The target is a GNAT family acetyltransferase from Renibacterium salmoninarum.

Target sequence: MTEITWTFDPLASRNAYFNLVKLGADAQEYVIDFYGDMHDGVNEGQPSDRMIARWSLLAPLSDRATSGAGYLPVLRLGSEGQPQHESADSSVQRLAIGIPQDIESLRGERPEAARLWRHALREEMADRLQSGWRIAGFDKRGSYLLARG

Starting minibinder sequence: MNLEDFEDYGLDEILELGDVTVYFLSKDGEKFAAIRDEDGSTFFSYPAELKDLVREKAEELIKRLA

Computed backbone of the complex, before any changes:
């Protein structure tokens, strides 16, 4: 199998759509604190979690989910823009994990809120990818679409 | 990601695929690609012998979405 790998910031909504839907990359690995301490001005004091993207150069193209219809939200924006977790029954096979539309502006204007989003995404995504869930696609309105079973 | 982010790289090729641009780059004997549109970008290294496959994959995906 011939594969190309790279990383992207899983909180960057438009870039997630670009990688997962437009480029058709597979993202099955979430890495906590990929770069360790970040010391650049924009990311200083922010955890450096990254998603590993893979391109299988010889594999057939596969369809990607692009609509959150039928996916149960487990993370969404609260009324003040904060991350809001929702519970899901253990029998649910399709989940949506929402992220902010513009994490880069949030990091600049409200860095504490950006840190809350990083930890919220980590909490909802990291363990699931280790326990049989896969990313089936991305809804352009800002949600990862996860499936199992 | 702009061309200015790559001023330390040699530019091997630019491929324009509608609203997506692919930059094939070199640095220190290694090969890299940057792929971008108005919404996002990505950057990765690739084995030099796989360049044609990288190009073909990008062309297939972008044409499918167009």
């Amino acid at each position: 199998m011939t594969e190309i790998t790279w990383t992207f910031d899983p909180l960057a909504s438009r870039n997630a759509y670009f990688n997962l839907v437009k480029l058709g990359a597979d993202a099955q690995e979430y890495v906590i604190d990929f770069y360790g301490d970040m010391h650049d001005g924009v990311n200083e004091g922010q955890p450096s979690d990254r998603m590993i993207a893979r391109w299988s150069l010889l594999a057939p193209l596969s369809d990607r989910a692009t609509s959150g219809a039928g996916y149960l939200p487990v993370l969404r924006l609260g009324s003040e823009g904060q991350p809001q977790h929702e519970s899901a029954d253990s029998s649910v096979q399709r989940l949506a994990i929402g992220i902010p539309q513009d994490i880069e502006s949030l990091r600049g204007e409200r860095p504490e809120a950006a840190r809350l989003w990083r930890h919220a995404l980590r909490e909802e995504m990291a363990d699931r990818l280790q326990s049989g869930w896969r990313i089936a696609g991305f809804d352009k309105r800002g949600s990862y679409l996860l499936a199992r079973g | 990601m702009n061309l200015e982010d790559f001023e330390d790289y040699g530019l091997d090729e630019i491929l324009e695929l509608g609203d997506v641009t692919v930059y094939f780059l070199s640095k220190d004997g290694e090969k890299f690609a940057a792929i971008r549109d108005e919404d996002g970008s990505t950057f990765f290294s690739y084995p030099a012998e796989l360049k044609d496959l990288v190009r073909e994959k990008a062309e297939e995906l972008i044409k499918r979405l167009a």

All structures and effects on binding described here come from computed models of the complex, not from measurements.

## Design 1: T42S

T42S is favored by the calculation. In the binder's fourth strand, Thr42 hydrogen-bonds to target Trp6 and lies against Trp6 and Leu23. Serine, which lacks the methyl group, keeps only the packing with Trp6, while neighboring binder Ser41 gains a backbone hydrogen bond to target Asn19. The smaller side chain may let the strand settle more comfortably. This design becomes the baseline.

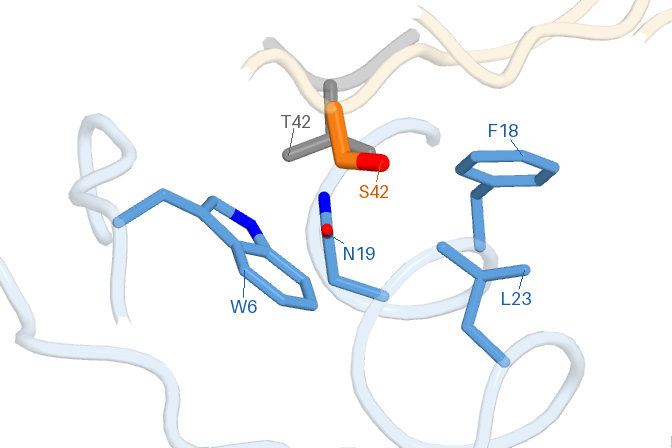
T42S, with the old side chain in gray, the new one in orange, and target Trp6, Phe18, Asn19 and Leu23 in blue. These views use one predicted model apiece and draw its polar contacts as dashes; the text follows the consensus of the predictions, so the two can differ.

## Design 2: T21A+A33I+E60K

Predicted affinity rises with T21A+A33I+E60K. Binder positions 21 and 33, in the second and third strands, have no lasting target contact before or after. In the helix, Lys60 only grazes target Leu61, against which Glu60 rested. Elsewhere, binder Ile35 reaches target Phe18, and Asp39 gains a backbone hydrogen bond to Arg14 and replaces Asp19 and Val20 beside target Lys22. The benefit may be indirect and cannot be assigned to one change. All three are carried into the new baseline.

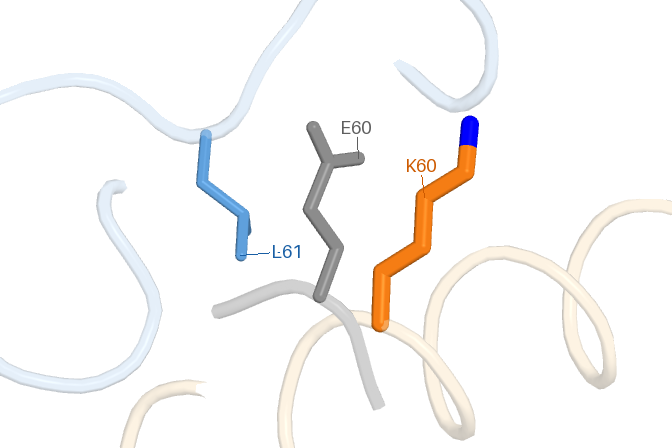
E60K beside target Leu61.

## Design 3: S41A

S41A leaves predicted affinity essentially unchanged. Serine and alanine at this fourth-strand position both skim target Asn15 and Phe18, so the hydroxyl appears dispensable. The baseline keeps Ser41.

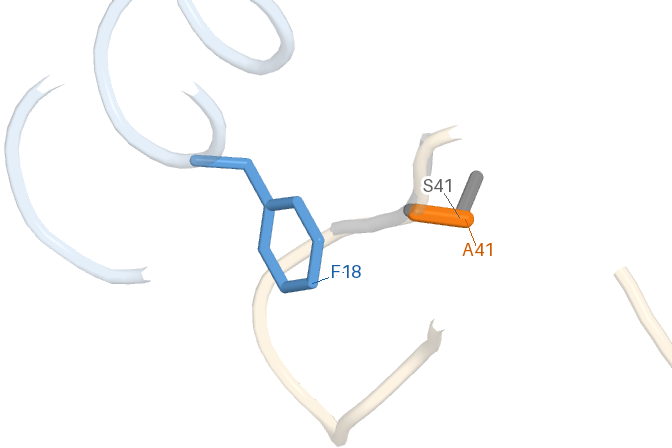
S41A near target Phe18.

## Design 4: I35T+D39N+K57N

The calculation disfavors I35T+D39N+K57N. Thr35 in the third strand retains target Phe18 and Leu23 but not Trp55. Neutralizing the loop residue Asp39 removes its salt bridges to target Lys22 and Lys140. In the helix, Asn57 still meets target Trp55 and Leu57 but loses the lysine's contact with Leu61 and its hydrogen bonds to the backbone of Ser56 and Ala59. Any of these losses could contribute, and the baseline stands.

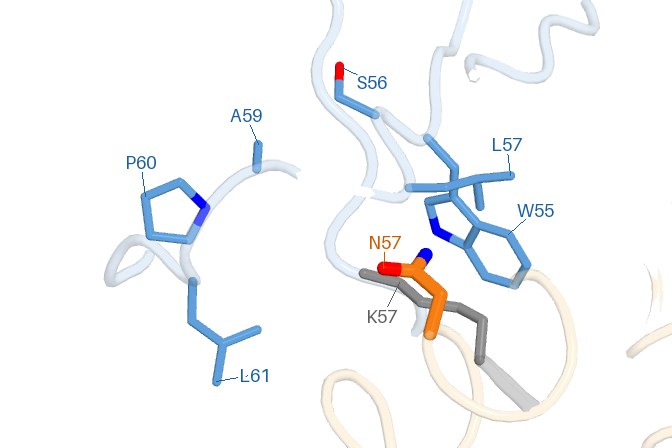
K57N with target Trp55, Ser56, Leu57, Ala59, Pro60 and Leu61.

## Design 5: R36V+S41M+K57V

With R36V+S41M+K57V, predicted affinity falls sharply. Binder strand positions 36 and 41 lose contacts that were already marginal. The larger difference is at Val57, which touches only target Trp55 and has no amine to offer the backbone of Ser56 and Ala59. That makes K57V the likeliest cause, although it is not isolated. None of the changes is kept.

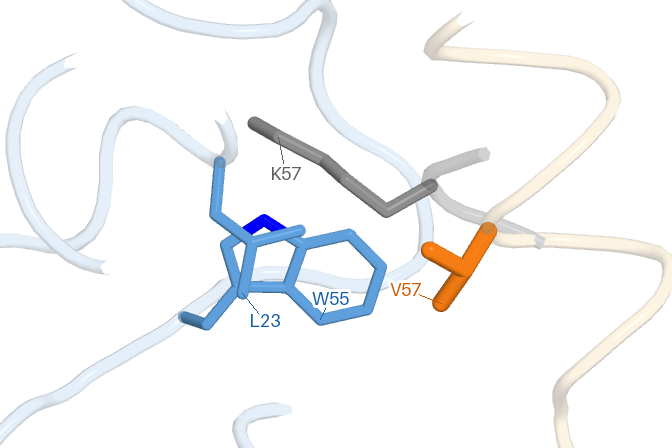
K57V with target Leu23 and Trp55, the old binder laid onto the new pose.

## Design 6: R64K

R64K is computed to be about neutral. Near the end of the binder helix, lysine preserves the arginine's packing with target Leu61, its hydrogen bond to the Ser62 backbone and its salt bridge to Asp63. The hydrogen bond to the Leu61 backbone disappears, but either long, positive side chain seems adequate. Arg64 stays.

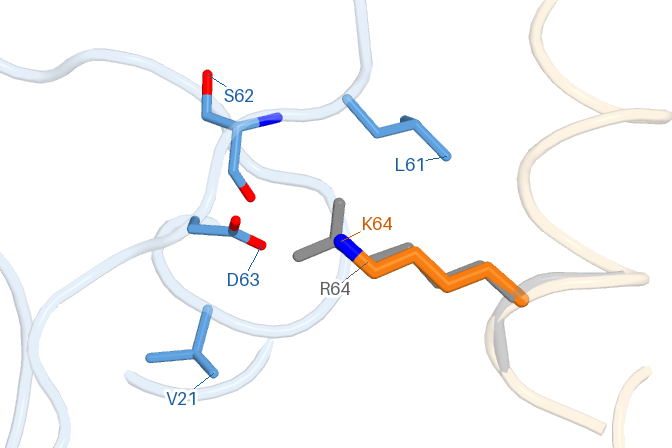
R64K with target Val21, Leu61, Ser62 and Asp63.

## Design 7: R36I+V54L+K57I

R36I+V54L+K57I is strongly disfavored by the calculation. Binder position 36 remains peripheral. In the helix, Leu54 keeps target Ile4 but exchanges Leu57 for Trp55. Ile57 covers target Trp55 and Leu57 yet forms none of the lysine's hydrogen bonds, and binder Arg64 loses its bond to the target Leu61 backbone. Nonpolar contact at position 57 seems a poor substitute for those polar links. The baseline is retained.

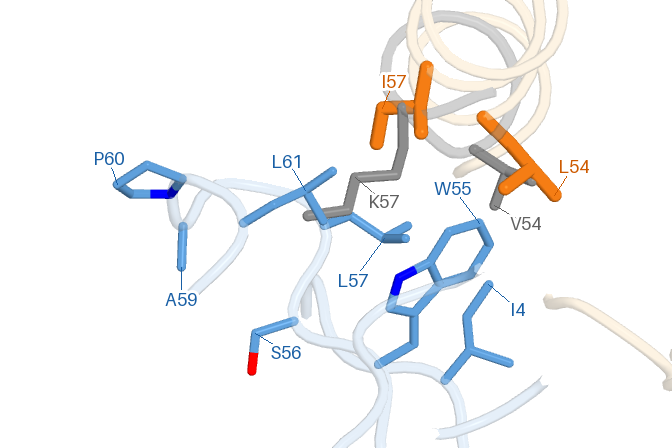
K57I and V54L with target Ile4, Trp55, Ser56, Leu57, Ala59, Pro60 and Leu61.

## Design 8: S42A+P47W+K57F

A large fall in predicted affinity follows S42A+P47W+K57F. Binder Ser42, which in the baseline touches target Phe18 and hydrogen-bonds to Asn19, becomes an alanine resting on Trp6. Trp47 in the loop finds no stable partner. Phe57 reproduces the lysine's packing with target Trp55, Leu57 and Leu61, but not its hydrogen bonds. Lost polar contacts at positions 42 and 57 are a plausible explanation, and the design is dropped.

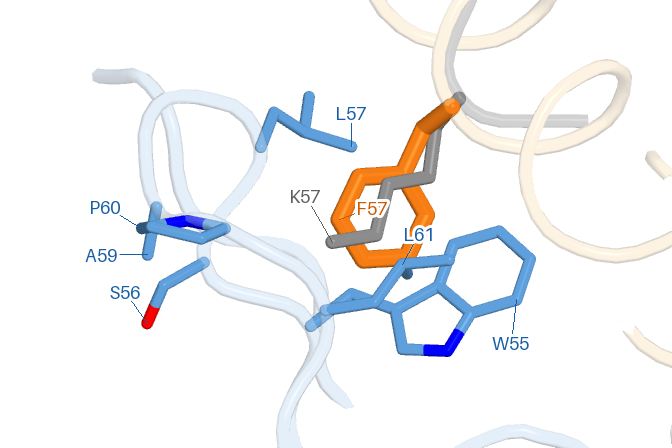
K57F with target Trp55, Ser56, Leu57, Ala59, Pro60 and Leu61.

## Design 9: F44L+L50Y+L61I

F44L+L50Y+L61I is computed to be unfavorable. Phe44 in the binder's fourth strand spans target Ile4, Trp6 and Trp55, whereas leucine reaches only Trp6. Tyr50 in the loop adds target Thr2, and Ile61 in the helix keeps the leucine's partners. The missing aromatic ring may be the main cost, though binder Asp39 also loses its bond to target Arg14. The baseline is unchanged.

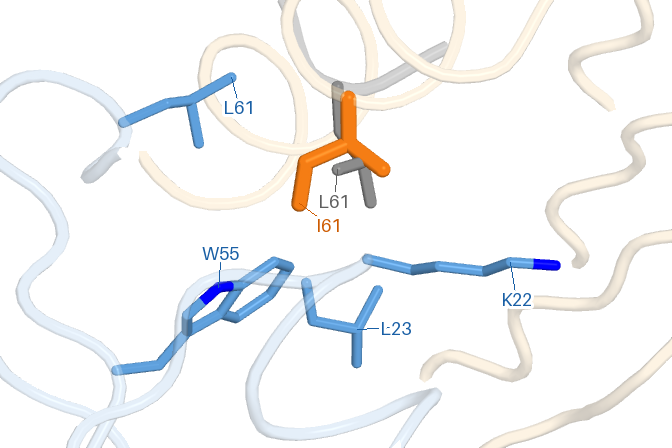
L61I with target Lys22, Leu23, Trp55 and Leu61.

## Design 10: E38Y+S41T+L53V

Predicted affinity falls with E38Y+S41T+L53V. Binder positions 38 and 41 remain at the fringe of the interface. In the helix, Leu53 lies across target Leu57 and Leu58, but the shorter valine misses Leu58, and binder Leu50 loses touch with target Leu57. Thinner coverage of these leucines may account for the result. The changes are not adopted.

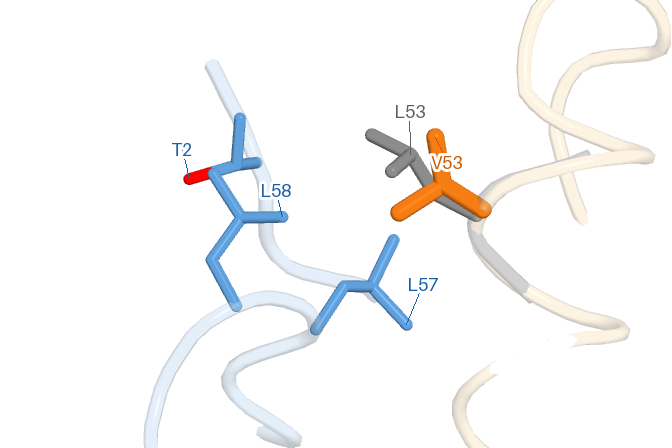
L53V with target Thr2, Leu57 and Leu58.

## Design 11: F44Y

F44Y alone lowers predicted affinity sharply. The tyrosine forms hydrogen bonds to target Trp6 and Asn19, but gives up the phenylalanine's packing with Ile4 and Trp55, and binder Ser42 loses its own bond to Asn19. The hydroxyl appears to draw the ring off its nonpolar seat and compete for an existing partner. Phe44 is retained.

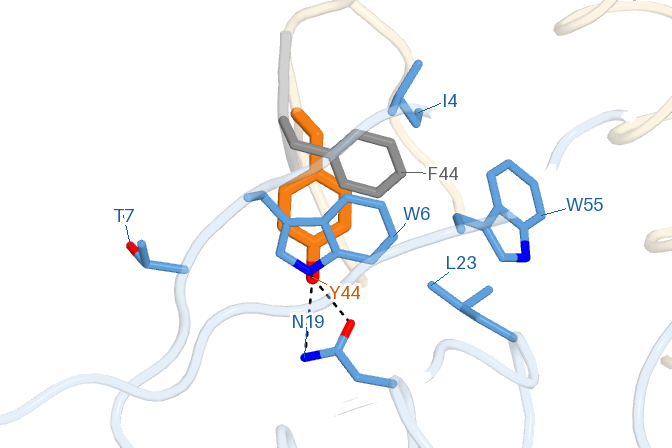
F44Y with target Ile4, Trp6, Thr7, Asn19, Leu23 and Trp55.

## Design 12: L61Y

The calculation is largely indifferent to L61Y. Leu61 of the binder helix sits among target Leu23, Trp55 and Leu61. Tyrosine keeps Leu23 and turns toward Lys22, which binder Leu65 no longer touches. The site apparently has room for a larger residue without rewarding it, so the baseline keeps leucine.

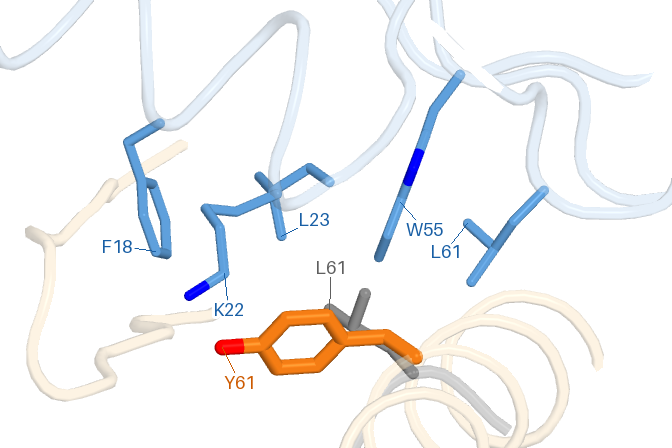
L61Y with target Phe18, Lys22, Leu23, Trp55 and Leu61.

## Design 13: L61V

Predicted affinity also holds steady with L61V. Valine stays against target Leu23 and Leu61 but falls short of Trp55, while binder Lys60 moves closer to target Leu61. Together with L61Y, this suggests that the position tolerates a range of sizes and need not contact Trp55. The baseline remains in place.

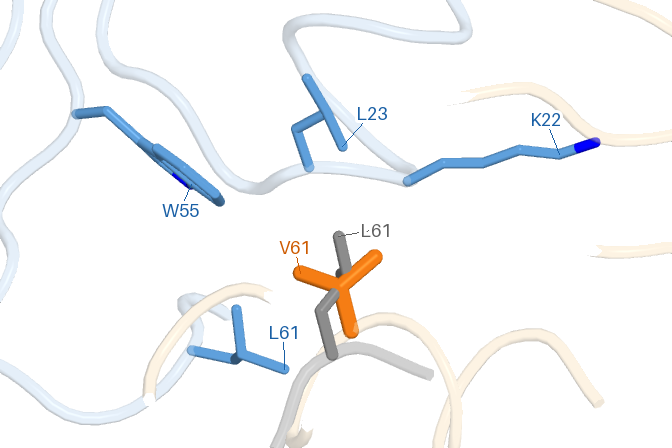
L61V with target Lys22, Leu23, Trp55 and Leu61.

## Design 14: D37E+R64A+L65K

D37E+R64A+L65K is computed to be highly unfavorable. Glu37 in the third strand keeps the salt bridge to target Lys22, but binder Asp39 loses its links to Lys22 and Arg14. Ala64 cannot make the arginine's hydrogen bonds or its salt bridge to target Asp63. Lys65, at the end of the helix, puts a positive charge against target Lys22 where leucine was neutral. Both charged sites are disturbed, so no single change can be blamed, and none is kept.

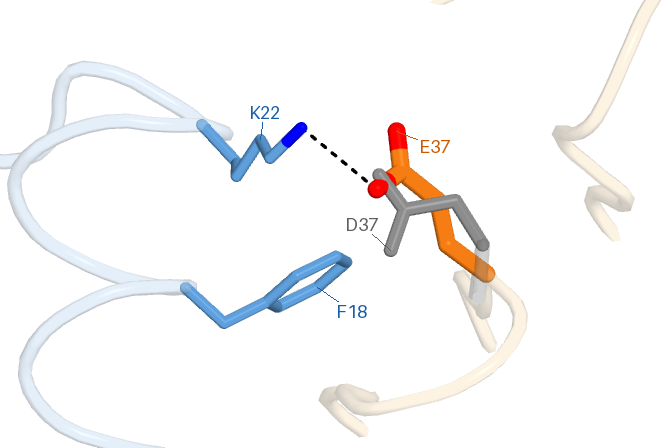
D37E with target Phe18 and Lys22.

## Design 15: L65W

L65W is disfavored by the calculation. Binder Leu65 touches only target Lys22, whereas tryptophan adds Phe18, Leu23 and a hydrogen bond to the Lys22 backbone. However, binder Ile35 loses target Trp55, Asp39 no longer lies against Lys22, and Arg64 loses its bond to the Leu61 backbone. The bulky ring seems to gain contacts at its neighbors' expense. Leu65 stays.

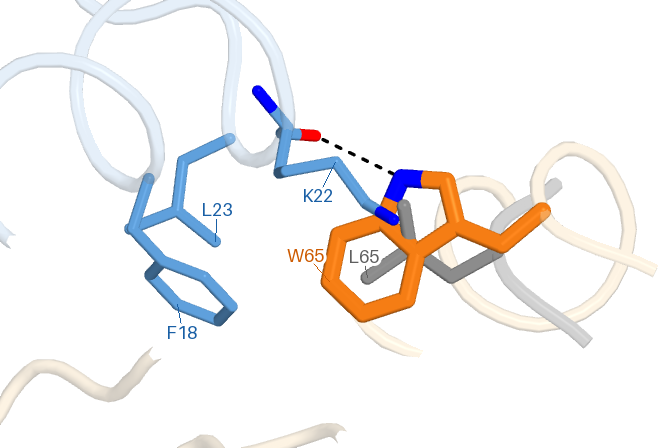
L65W with target Phe18, Lys22 and Leu23.

## Design 16: V54T+K57H+R64W

Predicted affinity drops steeply for V54T+K57H+R64W. The complex cannot be modelled reliably, so the new contacts are unknown. In the baseline helix, Val54 gives target Ile4 and Leu57 a nonpolar partner, while Lys57 and Arg64 bind the target loop through its backbone and Asp63. Removing both positive side chains may leave the helix poorly anchored. The design is set aside.

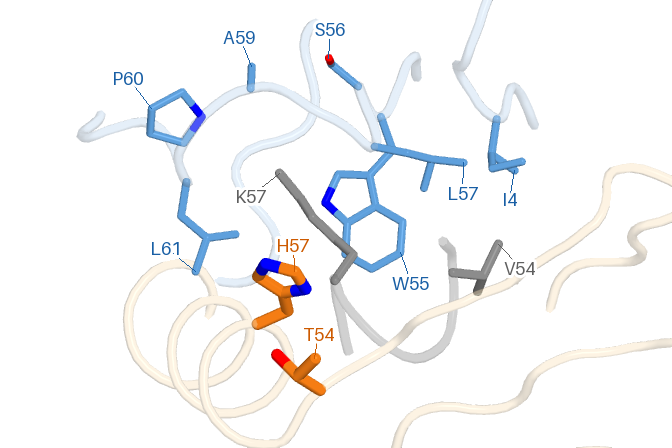
K57H and V54T laid onto the baseline pose, with target Ile4, Trp55, Ser56, Leu57, Ala59, Pro60 and Leu61.

## Design 17: P47V+K60R+L61Y

The calculation strongly disfavors P47V+K60R+L61Y. Binder positions 47 and 60 have little target contact before or after. Tyr61 leaves target Trp55, reaches Gly24 and hydrogen-bonds to the Ser62 backbone, while binder Asp39 loses its salt bridge to Lys22 and its bond to Arg14. Since L61Y alone is about neutral, the cost presumably involves the other changes or their combination, and the contacts do not show how. The baseline stands.

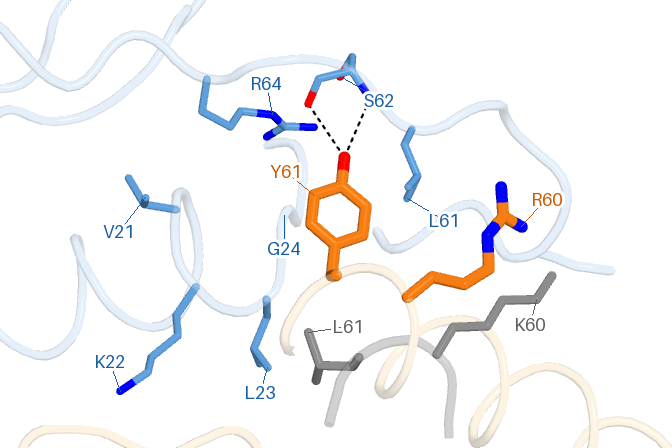
L61Y and K60R with target Val21, Lys22, Leu23, Gly24, Leu61, Ser62 and Arg64.

## Design 18: E38D+K57E+L61E

E38D+K57E+L61E produces a large loss of predicted affinity, and the model gives no dependable binding arrangement. Binder Glu38 only brushes target Arg14 in the baseline, so the helix changes are the likelier cause. Glu57 would present a negative charge to backbone carbonyls that suit lysine, and Glu61 would put another among target Leu23, Trp55 and Leu61. These changes are not kept.

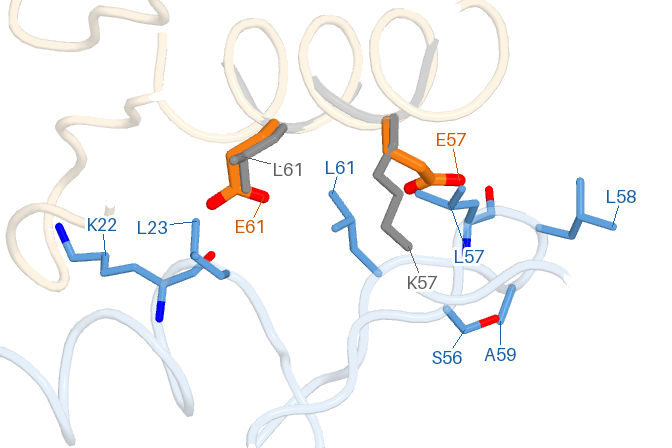
K57E and L61E laid onto the baseline pose, with target Lys22, Leu23, Ser56, Leu57, Leu58, Ala59 and Leu61.

## Final design and target preferences

Design 2 is the best overall. It carries T21A+A33I+T42S+E60K, has a confidently modelled interface and is strongly favored over the starting binder by the calculation.

Final sequence: MNLEDFEDYGLDEILELGDVAVYFLSKDGEKFIAIRDEDGSSFFSYPAELKDLVREKAEKLIKRLA

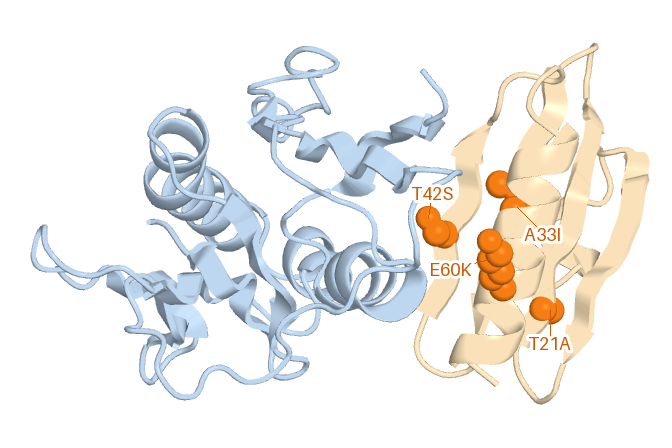
The final complex, with the target in pale blue, the binder in pale orange and the side chains that differ from the start as orange spheres.

The predictions favor a nonpolar center with well-placed polar contacts around it. Binder position 44 prefers phenylalanine, without a hydroxyl, against target Ile4, Trp6 and Trp55. Beside it, position 42 favors serine over threonine. Aliphatic residues at binder positions 35, 50, 53 and 54 extend the contact over target Phe18, Leu23, Leu57 and Leu58, while position 61 accepts leucine, valine or tyrosine.

Around this center, the models favor acidic binder residues at 37 and 39 facing target Lys22, and lysine or arginine at 64 facing Asp63. Lys57 supplies both a long carbon chain for packing and an amine for the backbone of target Ser56 and Ala59. Every design that replaces it has lower predicted affinity, although each also carries other changes.

The calculations argue against adding a hydroxyl at binder position 44 or tryptophan's bulk at 65, where new contacts displace existing ones. On the weaker evidence of combined changes, they also discourage shortening Leu53, removing charge at 39 or 64, and placing acids at 57 and 61.